# Recognizing a Helix and a Strand: A Nanobody Against a Bacterial Monooxygenase

The site on the antibiotic biosynthesis monooxygenase of *Iodobacter ciconiae* poses a problem of mixed chemistry. A helical surface intersperses alanines with polar and charged side chains, while a nearby strand offers hydrophobic groups and backbone hydrogen-bonding partners. A binder must cover the nonpolar patches while compensating polar groups for the water it displaces.

Target sequence: MVGPVSPPPSNSNKHRPHTMSMYIFATLESLPHTVEEVRAVLRNMAVSSRQEPGCLHYQLLQSAEQPTLLHVFEEYKDAESISAHQASPHYQNYRQIISDKLARQPSVTIMTSLLTDRSGH

Starting nanobody: QVQLVESGGGLVQAGGSLRLSCAASGSISGIRVGGWYRQAPGKQRELVAAITPGGTTNYADSVKGRFTISRDNAKNTVYLQMNSLKPGDTAVYYCNLNMFRGGYFVDYWGQGTQVTVSS

Modelled complex:
Amino acid sequence: MVGPVSPPPSNSNKHRPHTMSMYIFATLESLPHTVEEVRAVLRNMAVSSRQEPGCLHYQLLQSAEQPTLLHVFEEYKDAESISAHQASPHYQNYRQIISDKLARQPSVTIMTSLLTDRSGH
Amino acid sequence: QVQLVESGGGLVQAGGSLRLSCAASGSISGIRVGGWYRQAPGKQRELVAAITPGGTTNYADSVKGRFTISRDNAKNTVYLQMNSLKPGDTAVYYCNLNMFRGGYFVDYWGQGTQVTVSS
């Protein structure tokens, strides 16, 4: 049985270390003949990115209807962690490898959550 | 429009020091990652150093302990202090500044400044 949820106190509880996550949704479009190469590069990026202390989630996705469209969904603990990701050797290597394999530069949406990672918070 | 002005290169003897500077002007949306790359003749461009807004740094193994990257966010400027220079550090050095604009991470590149280390 779930009771009613009180409105959160405005600032009295000294919280929310886990509500400060930053999310990224990135879209990459490969050229028609580079799809597999781009997937391989992005898979290597995922392995390395998941080792970063500030990277809380990193998922590589492909459009079910358009195989050349690839998406990355990322969660970082704060904005500095996003910058540390971009300053990393694996990110810099990715930039060099991927540059001539895309139809256009990747688009990026930076987001915060509307819901907590726990129910009701 | 963003313009990058690089300075501080030149000729120096082995063991000497140089300080590179890269200042951004124009429609600046805030520098995220700043960095320095270098390219010697016949070689690929390589990352030398990178720095985040919060001051986290990464260096190429070949320059660790000798080079220091820093930034002044108020001046939109990134610096590379190069100490104990060796002939192998001879290259064109390029500033790279990353910004977030209109839904994209955009890289701006300097024109390059020559560093020559004689021995």

All structures and binding effects described here are computed, not measured. Residues are numbered sequentially along each chain, without an antibody numbering scheme.

In the starting model, the nanobody's CDR1 and CDR2 loops meet the helical surface, and CDR3 reaches the strand around target Val108. Each trial edits the best design so far and is compared with it.

## 1. Phe105Trp

Phe105Trp, in CDR3, ranks lower than the starting design. Phenylalanine rests against target Gln86, Val108 and Ile110. Tryptophan keeps these partners and reaches Ile24 and Ile82 as well, so lost contact does not explain the decline. Phenylalanine stays.

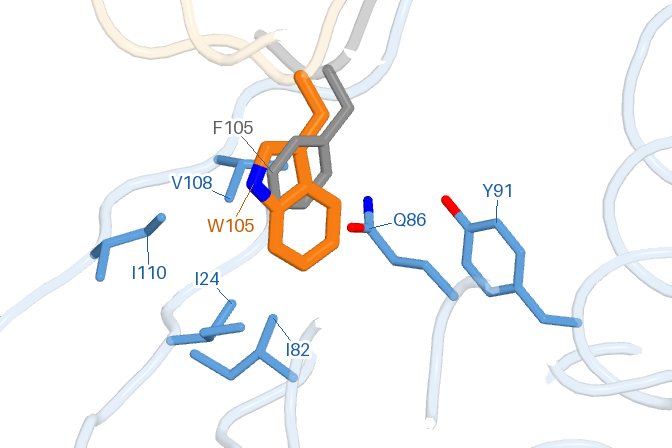
Phe105Trp near target Ile24, Ile82, Gln86, Val108 and Ile110, with the old side chain gray, the new one orange and target residues blue. These views use one predicted model apiece and draw its polar contacts as dashes; the text goes by what most predictions agree on, which may be fewer bonds.

## 2. Gly103Phe

With Gly103Phe in CDR3, predicted binding is far weaker. Glycine makes a backbone-to-backbone hydrogen bond with target Val108, whereas the variant has no reliable modelled placement. This close approach may depend on glycine's small size or conformational freedom, and glycine is retained.

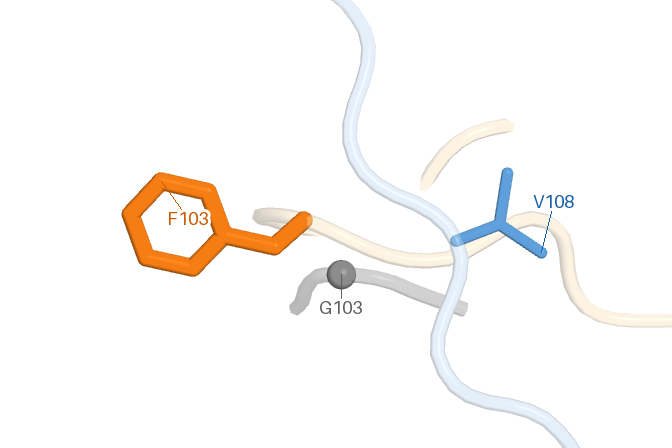
Gly103Phe beside target Val108.

## 3. Met99Gln

Met99Gln, also in CDR3, gives a better predicted binder. Neither side chain touches the target consistently, so the contacts offer no explanation, though an effect on the loop's own shape is possible. The Gln99 variant becomes the best design so far.

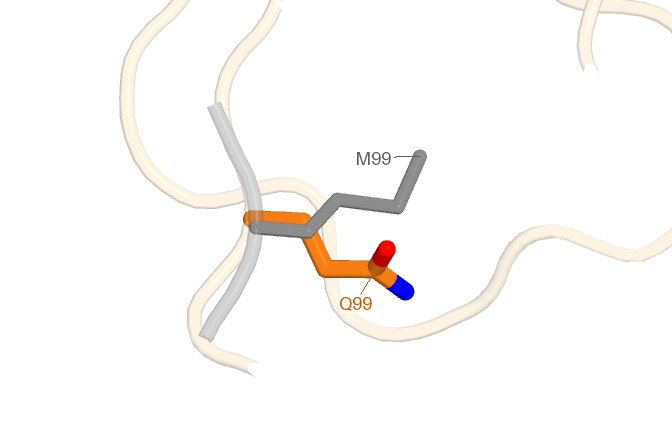
Met99Gln, with no target residue near enough to draw.

## 4. Phe105Trp with Gln99 in place

Phe105Trp, repeated on this background, leaves the ranking about level. Tryptophan adds target Ile82 to phenylalanine's packing partners, but a backbone hydrogen bond to target Gln105 disappears, as does binder Val33's contact with target Gln86. The larger ring brings no advantage on either background, and Phe105 remains.

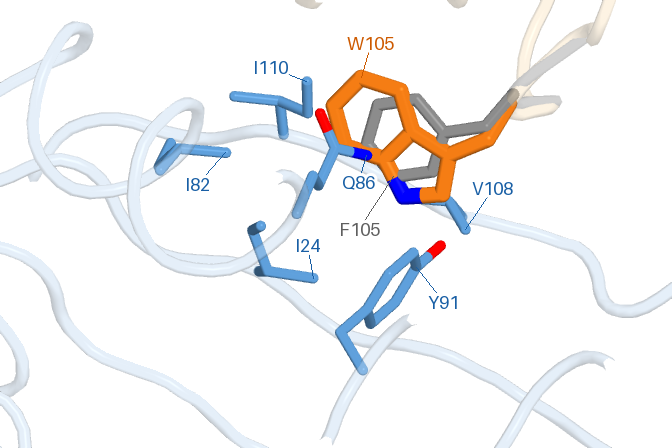
Phe105Trp among target Ile24, Ile82, Gln86, Tyr91, Val108 and Ile110.

## 5. Asn58Asp

Asn58Asp, in CDR2, ranks far lower. Asparagine hydrogen-bonds to the backbone of target Ala87 and lies against Pro89; with aspartate, no dependable complex emerges. The side chains are similar in shape, so the likely difficulty is a negative charge facing a backbone carbonyl and a nonpolar ring. The edit is dropped.

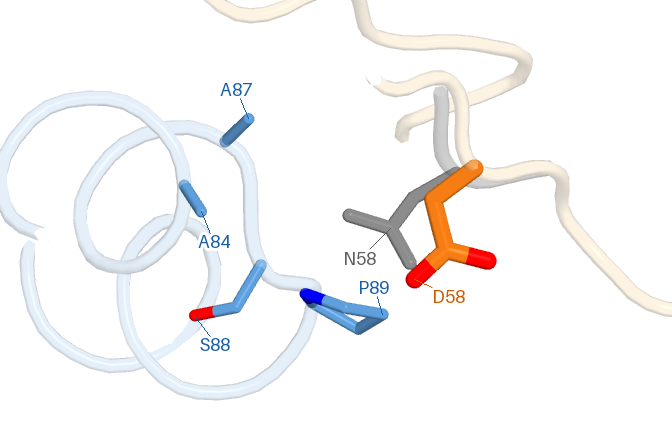
Asn58Asp laid onto the earlier design's pose, near target Ala84, Ala87, Ser88 and Pro89.

## 6. Gly103Asp

Gly103Asp makes a poorer predicted binder. The backbone bond to target Val108 gives way to glancing contact with Val108 and Thr109. Binder Tyr104 also loses target Pro106 and Ser107, and binder Phe105 loses target Ile110, although binder Asn98 gains a hydrogen bond to target Gln86. A side chain here seems to unsettle the neighboring stretch of CDR3, and glycine stays.

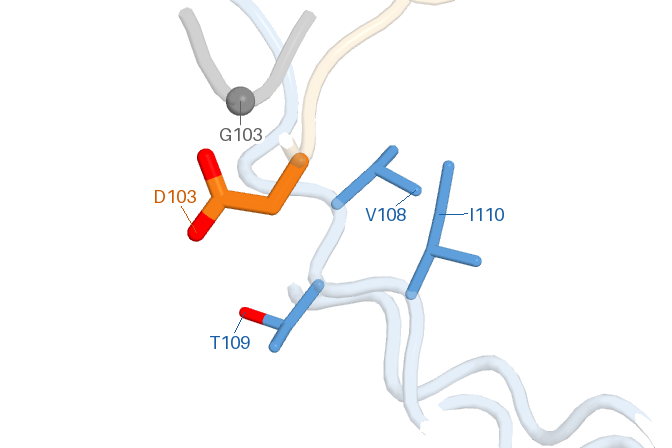
Gly103Asp alongside target Val108, Thr109 and Ile110.

## 7. Gly103Tyr

Predicted binding is weaker with Gly103Tyr. The backbone bond moves from target Val108 to Ile110, suggesting that the loop slips along the strand. Binder Phe105 gains target Ile82, but binder Val33, Thr56 and Phe100 lose their respective contacts with target Gln86, Glu80 and Val108. Glycine, which is kept, appears to suit the original alignment better than aromatic or acidic residues do.

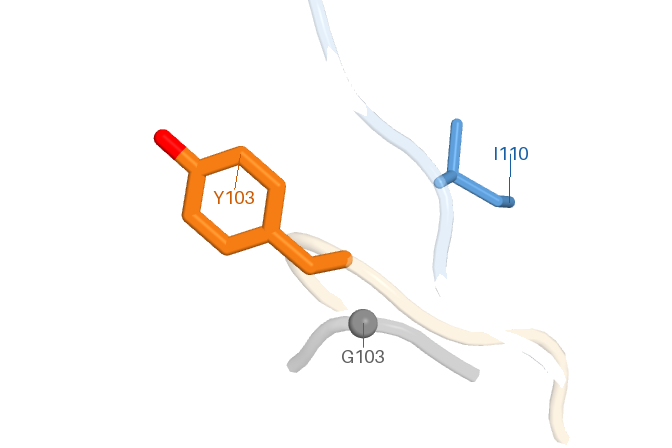
Gly103Tyr near target Ile110, with the old binder laid onto the new pose.

## 8. Asn58Phe

Asn58Phe ranks about the same. The ring gives up the hydrogen bond to target Ala87 and instead lies across Ala87, Ser88 and Pro89, while binder Pro53 picks up target Ser83. Packing can apparently substitute for that bond, which supports charge as aspartate's main difficulty. Asn58 is retained.

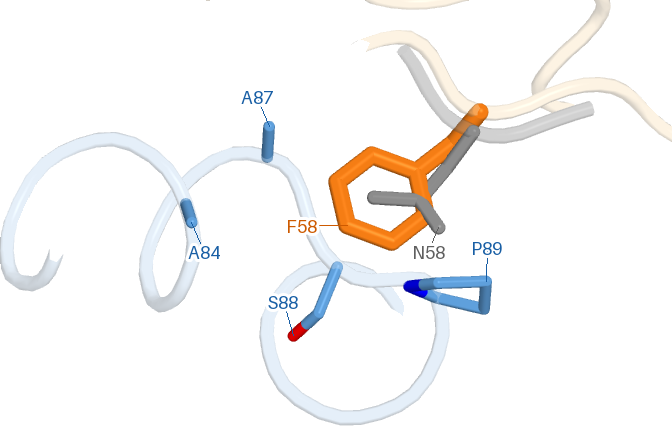
Asn58Phe beside target Ala84, Ala87, Ser88 and Pro89.

## 9. Ala50Pro

Ala50Pro, at the start of CDR2, strengthens predicted binding. Both residues sit against target Ala87, and the differences lie elsewhere. Binder Ile31, in CDR1, now packs against target Ala79, Ile82 and Ile110, while binder Thr52 loses target Ala84 and binder Phe105 loses target Ile110. Proline restricts the backbone and may shift the nanobody enough to seat Ile31 on this hydrophobic patch. The best design so far now carries Pro50 and Gln99.

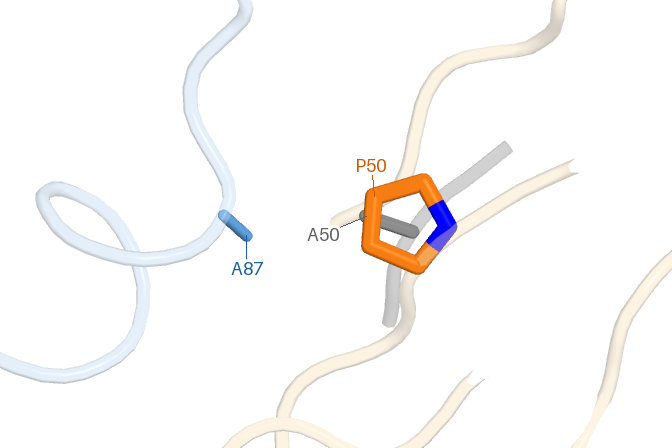
Ala50Pro against target Ala87.

## 10. Thr52Trp

Thr52Trp, in CDR2, is a much poorer predicted binder. Threonine hydrogen-bonds to target Glu80 and fits against Ser83, whereas the tryptophan variant cannot be placed with confidence. A bulky ring probably finds no room so near the helix, and Thr52 stays.

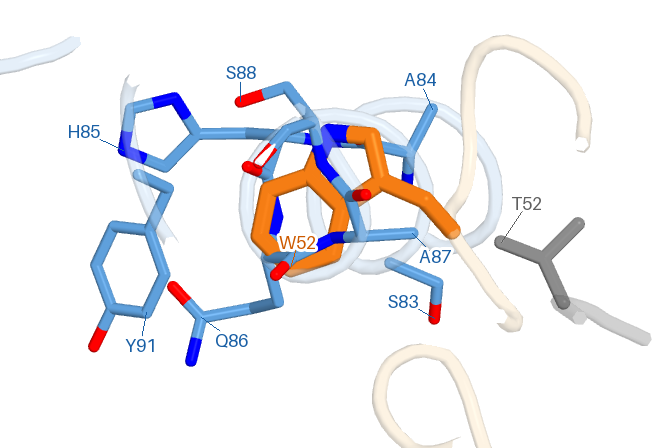
Thr52Trp laid onto the earlier design's pose, by target Ser83, Ala84, Gln86, Ala87 and Tyr91.

## 11. Asn98Glu

The CDR3 edit Asn98Glu ranks far lower. Asparagine only grazes target Gln86 and Arg95; glutamate grazes Gln86 and Tyr91 and forms no salt bridge with Arg95. Binder Arg32 gains a hydrogen bond to target Ser83, but binder Ile31 leaves its hydrophobic patch entirely. An unpaired charge and that lost packing may both contribute. The edit is discarded.

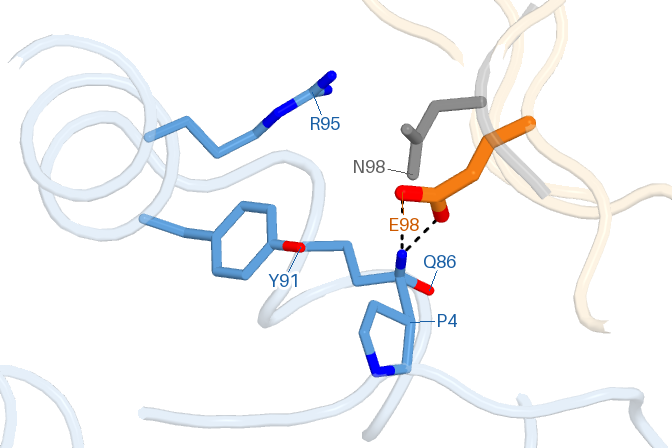
Asn98Glu with target Pro4, Gln86, Tyr91 and Arg95.

## 12. Arg32Asp

Arg32Asp, in CDR1, leaves predicted binding essentially unchanged. Both residues bond to target Ser83 through their backbone, which may be why reversing the charge matters so little. Binder Ile31 loses target Ile110 without evident cost. Arg32 remains.

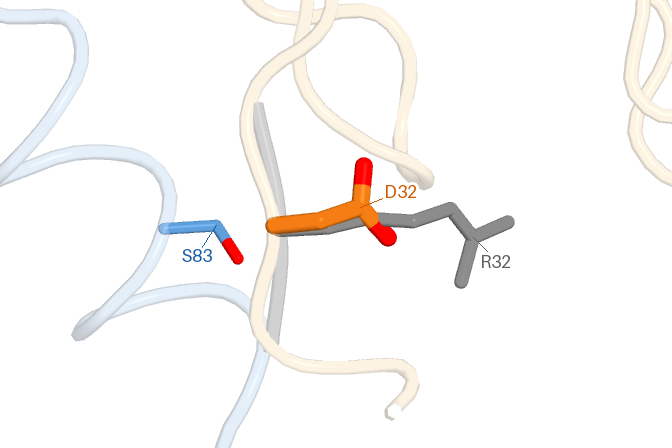
Arg32Asp next to target Ser83.

## 13. Pro50Ile

Pro50Ile ranks lower. Isoleucine keeps the contact with target Ala87 and extends to Gln92. Binder Asn98 gains a hydrogen bond to target Gln86, and binder Ile31 loses target Ile110, a loss tolerated in the previous trial. Since proline outranks both a smaller and a larger side chain, its compact, constrained shape is the likelier advantage, and it is kept.

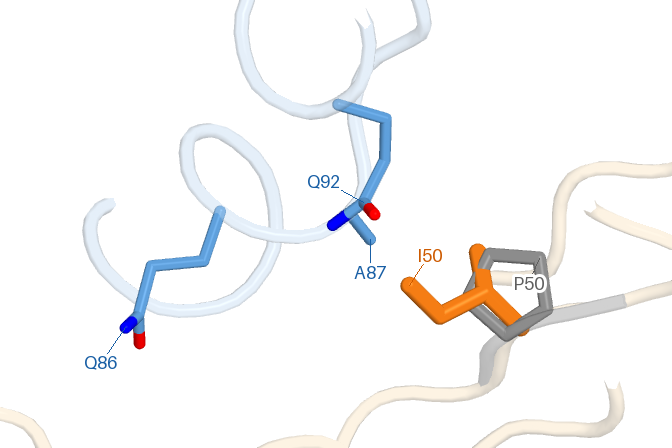
Pro50Ile near target Gln86, Ala87 and Gln92.

## 14. Thr56Ile

With Thr56Ile in CDR2, the ranking hardly moves. Threonine's hydrogen bond to target Glu80 is replaced by faint contact with Glu80 and Ala84. The bond seems dispensable, perhaps because binder Thr52 and Gly54 also serve that carboxylate. The edit is not adopted.

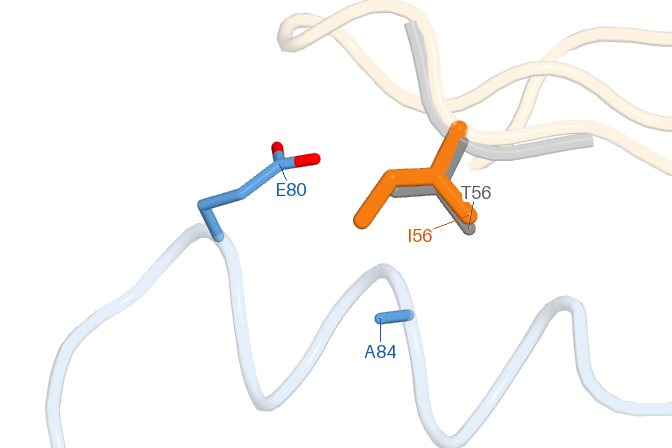
Thr56Ile beside target Glu80 and Ala84.

## 15. Gly54Pro

Gly54Pro, in CDR2, weakens predicted binding sharply. Glycine's backbone hydrogen-bonds to target Glu80, and the variant yields no trustworthy binding geometry. Proline has no amide hydrogen to donate and may also distort the turn, either of which could explain the result. Gly54 stays.

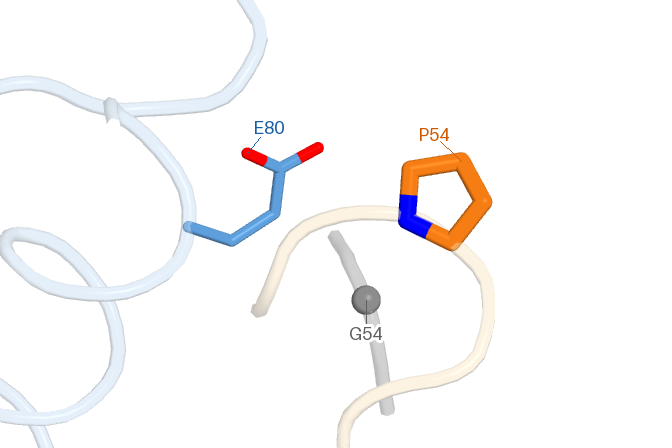
Gly54Pro near target Glu80.

## 16. Gly30Leu

Gly30Leu, in CDR1, is a comparable predicted binder. Glycine only brushes target Ser83, while leucine packs against Ala79. That small nonpolar contact, probably at the rim of the interface, brings no clear benefit, so glycine remains.

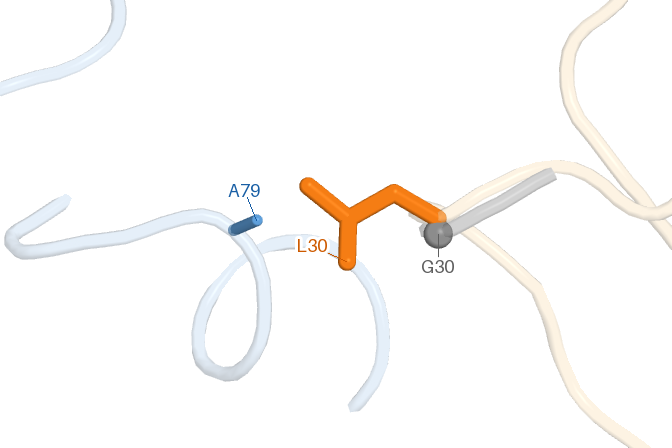
Gly30Leu beside target Ala79.

## 17. Gly30Thr

Gly30Thr ranks about level with the best design so far. Like glycine, threonine scarcely reaches target Ser83. Together with the leucine result, this suggests a permissive position. The edit is not carried forward.

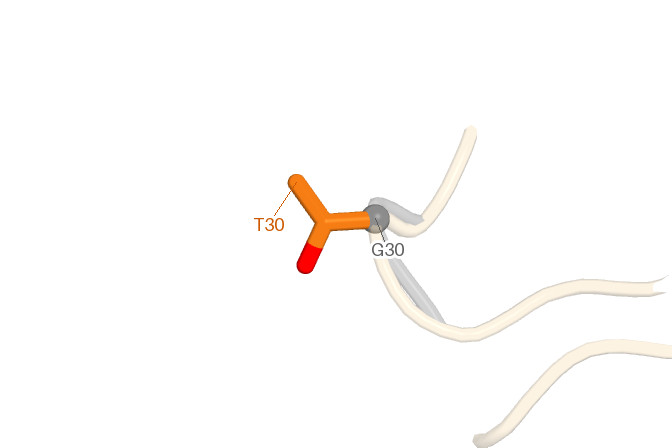
Gly30Thr, with no target residue close enough to show.

## 18. Thr56Asn

Predicted binding is much the same with Thr56Asn. Although asparagine can donate hydrogen bonds, it loses threonine's bond to target Glu80 and merely skims Glu80 and Ala84. Binder Ile31 also loses target Ile110. Polar and nonpolar replacements both appear tolerable here, and Thr56 stays.

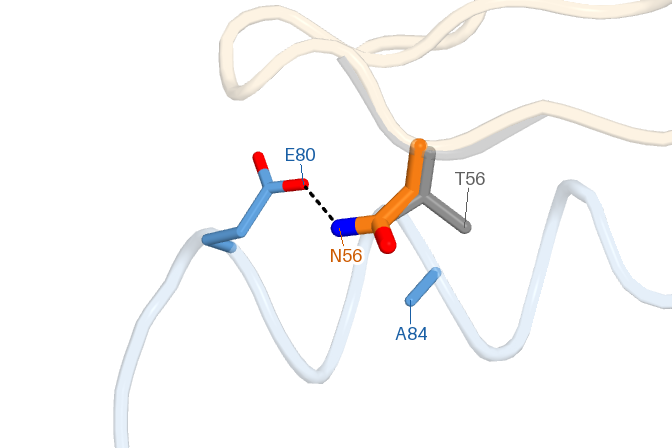
Thr56Asn near target Glu80 and Ala84.

## 19. Thr52His

Thr52His ranks far lower. Threonine bonds to target Glu80 and packs against Ser83, but histidine, like tryptophan, leaves the complex without a credible pose. Both rings can donate a hydrogen bond, so size and geometry are the probable obstacles. Threonine is retained.

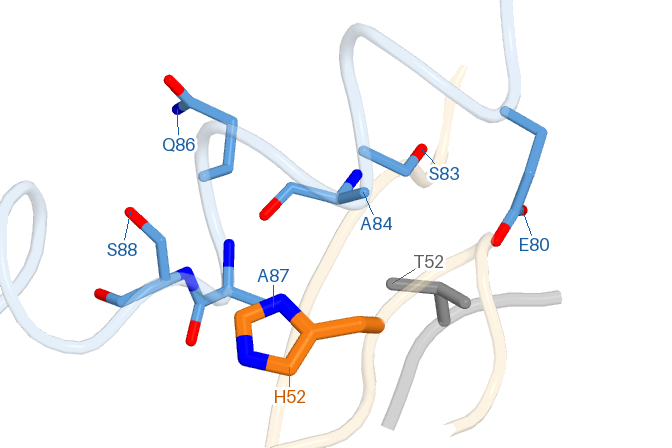
Thr52His laid onto the earlier design's pose, among target Glu80, Ser83, Ala84, Gln86, Ala87 and Ser88.

## What the target wants from a binder

The best design overall is Ala50Pro + Met99Gln, from trial 9. It ranks far higher than the starting nanobody, and its interface is predicted with confidence.

Final sequence: QVQLVESGGGLVQAGGSLRLSCAASGSISGIRVGGWYRQAPGKQRELVAPITPGGTTNYADSVKGRFTISRDNAKNTVYLQMNSLKPGDTAVYYCNLNQFRGGYFVDYWGQGTQVTVSS

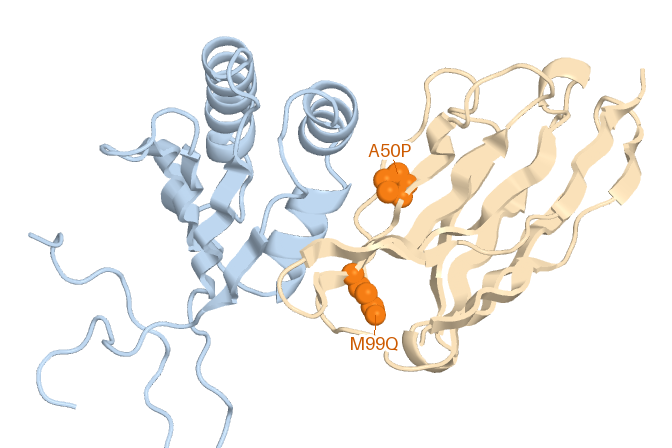
The final complex, with the target pale blue, the binder pale orange and the side chains that differ from the start as orange spheres.

Along the helix, the predictions favor a compact CDR2: Pro50 against target Ala87, the small hydroxyl side chain of Thr52 at target Glu80, and Gly54 bonding to the same glutamate through its backbone. Binder position 58 accepts a neutral amide or an aromatic ring near target Pro89.

Along the strand, they favor Gly103 paired with the backbone of target Val108, and Phe105 with no need for a larger ring. Gln99 is preferred to methionine for reasons the contacts do not reveal. Binder Ile31, Val33, Phe100 and Tyr104 supply further packing, and binder Asp107 forms a salt bridge with target Arg95, though none of these is tested by substitution.

Binder positions 30, 32 and 56 tolerate the replacements tried. The predictions argue against rings at 52, proline at 54, acidic residues at 58 and 98, and replacing glycine at 103. Extra contact alone does not raise a design's rank here; the models favor a close fit that preserves the backbone bonds to target Glu80 and Val108.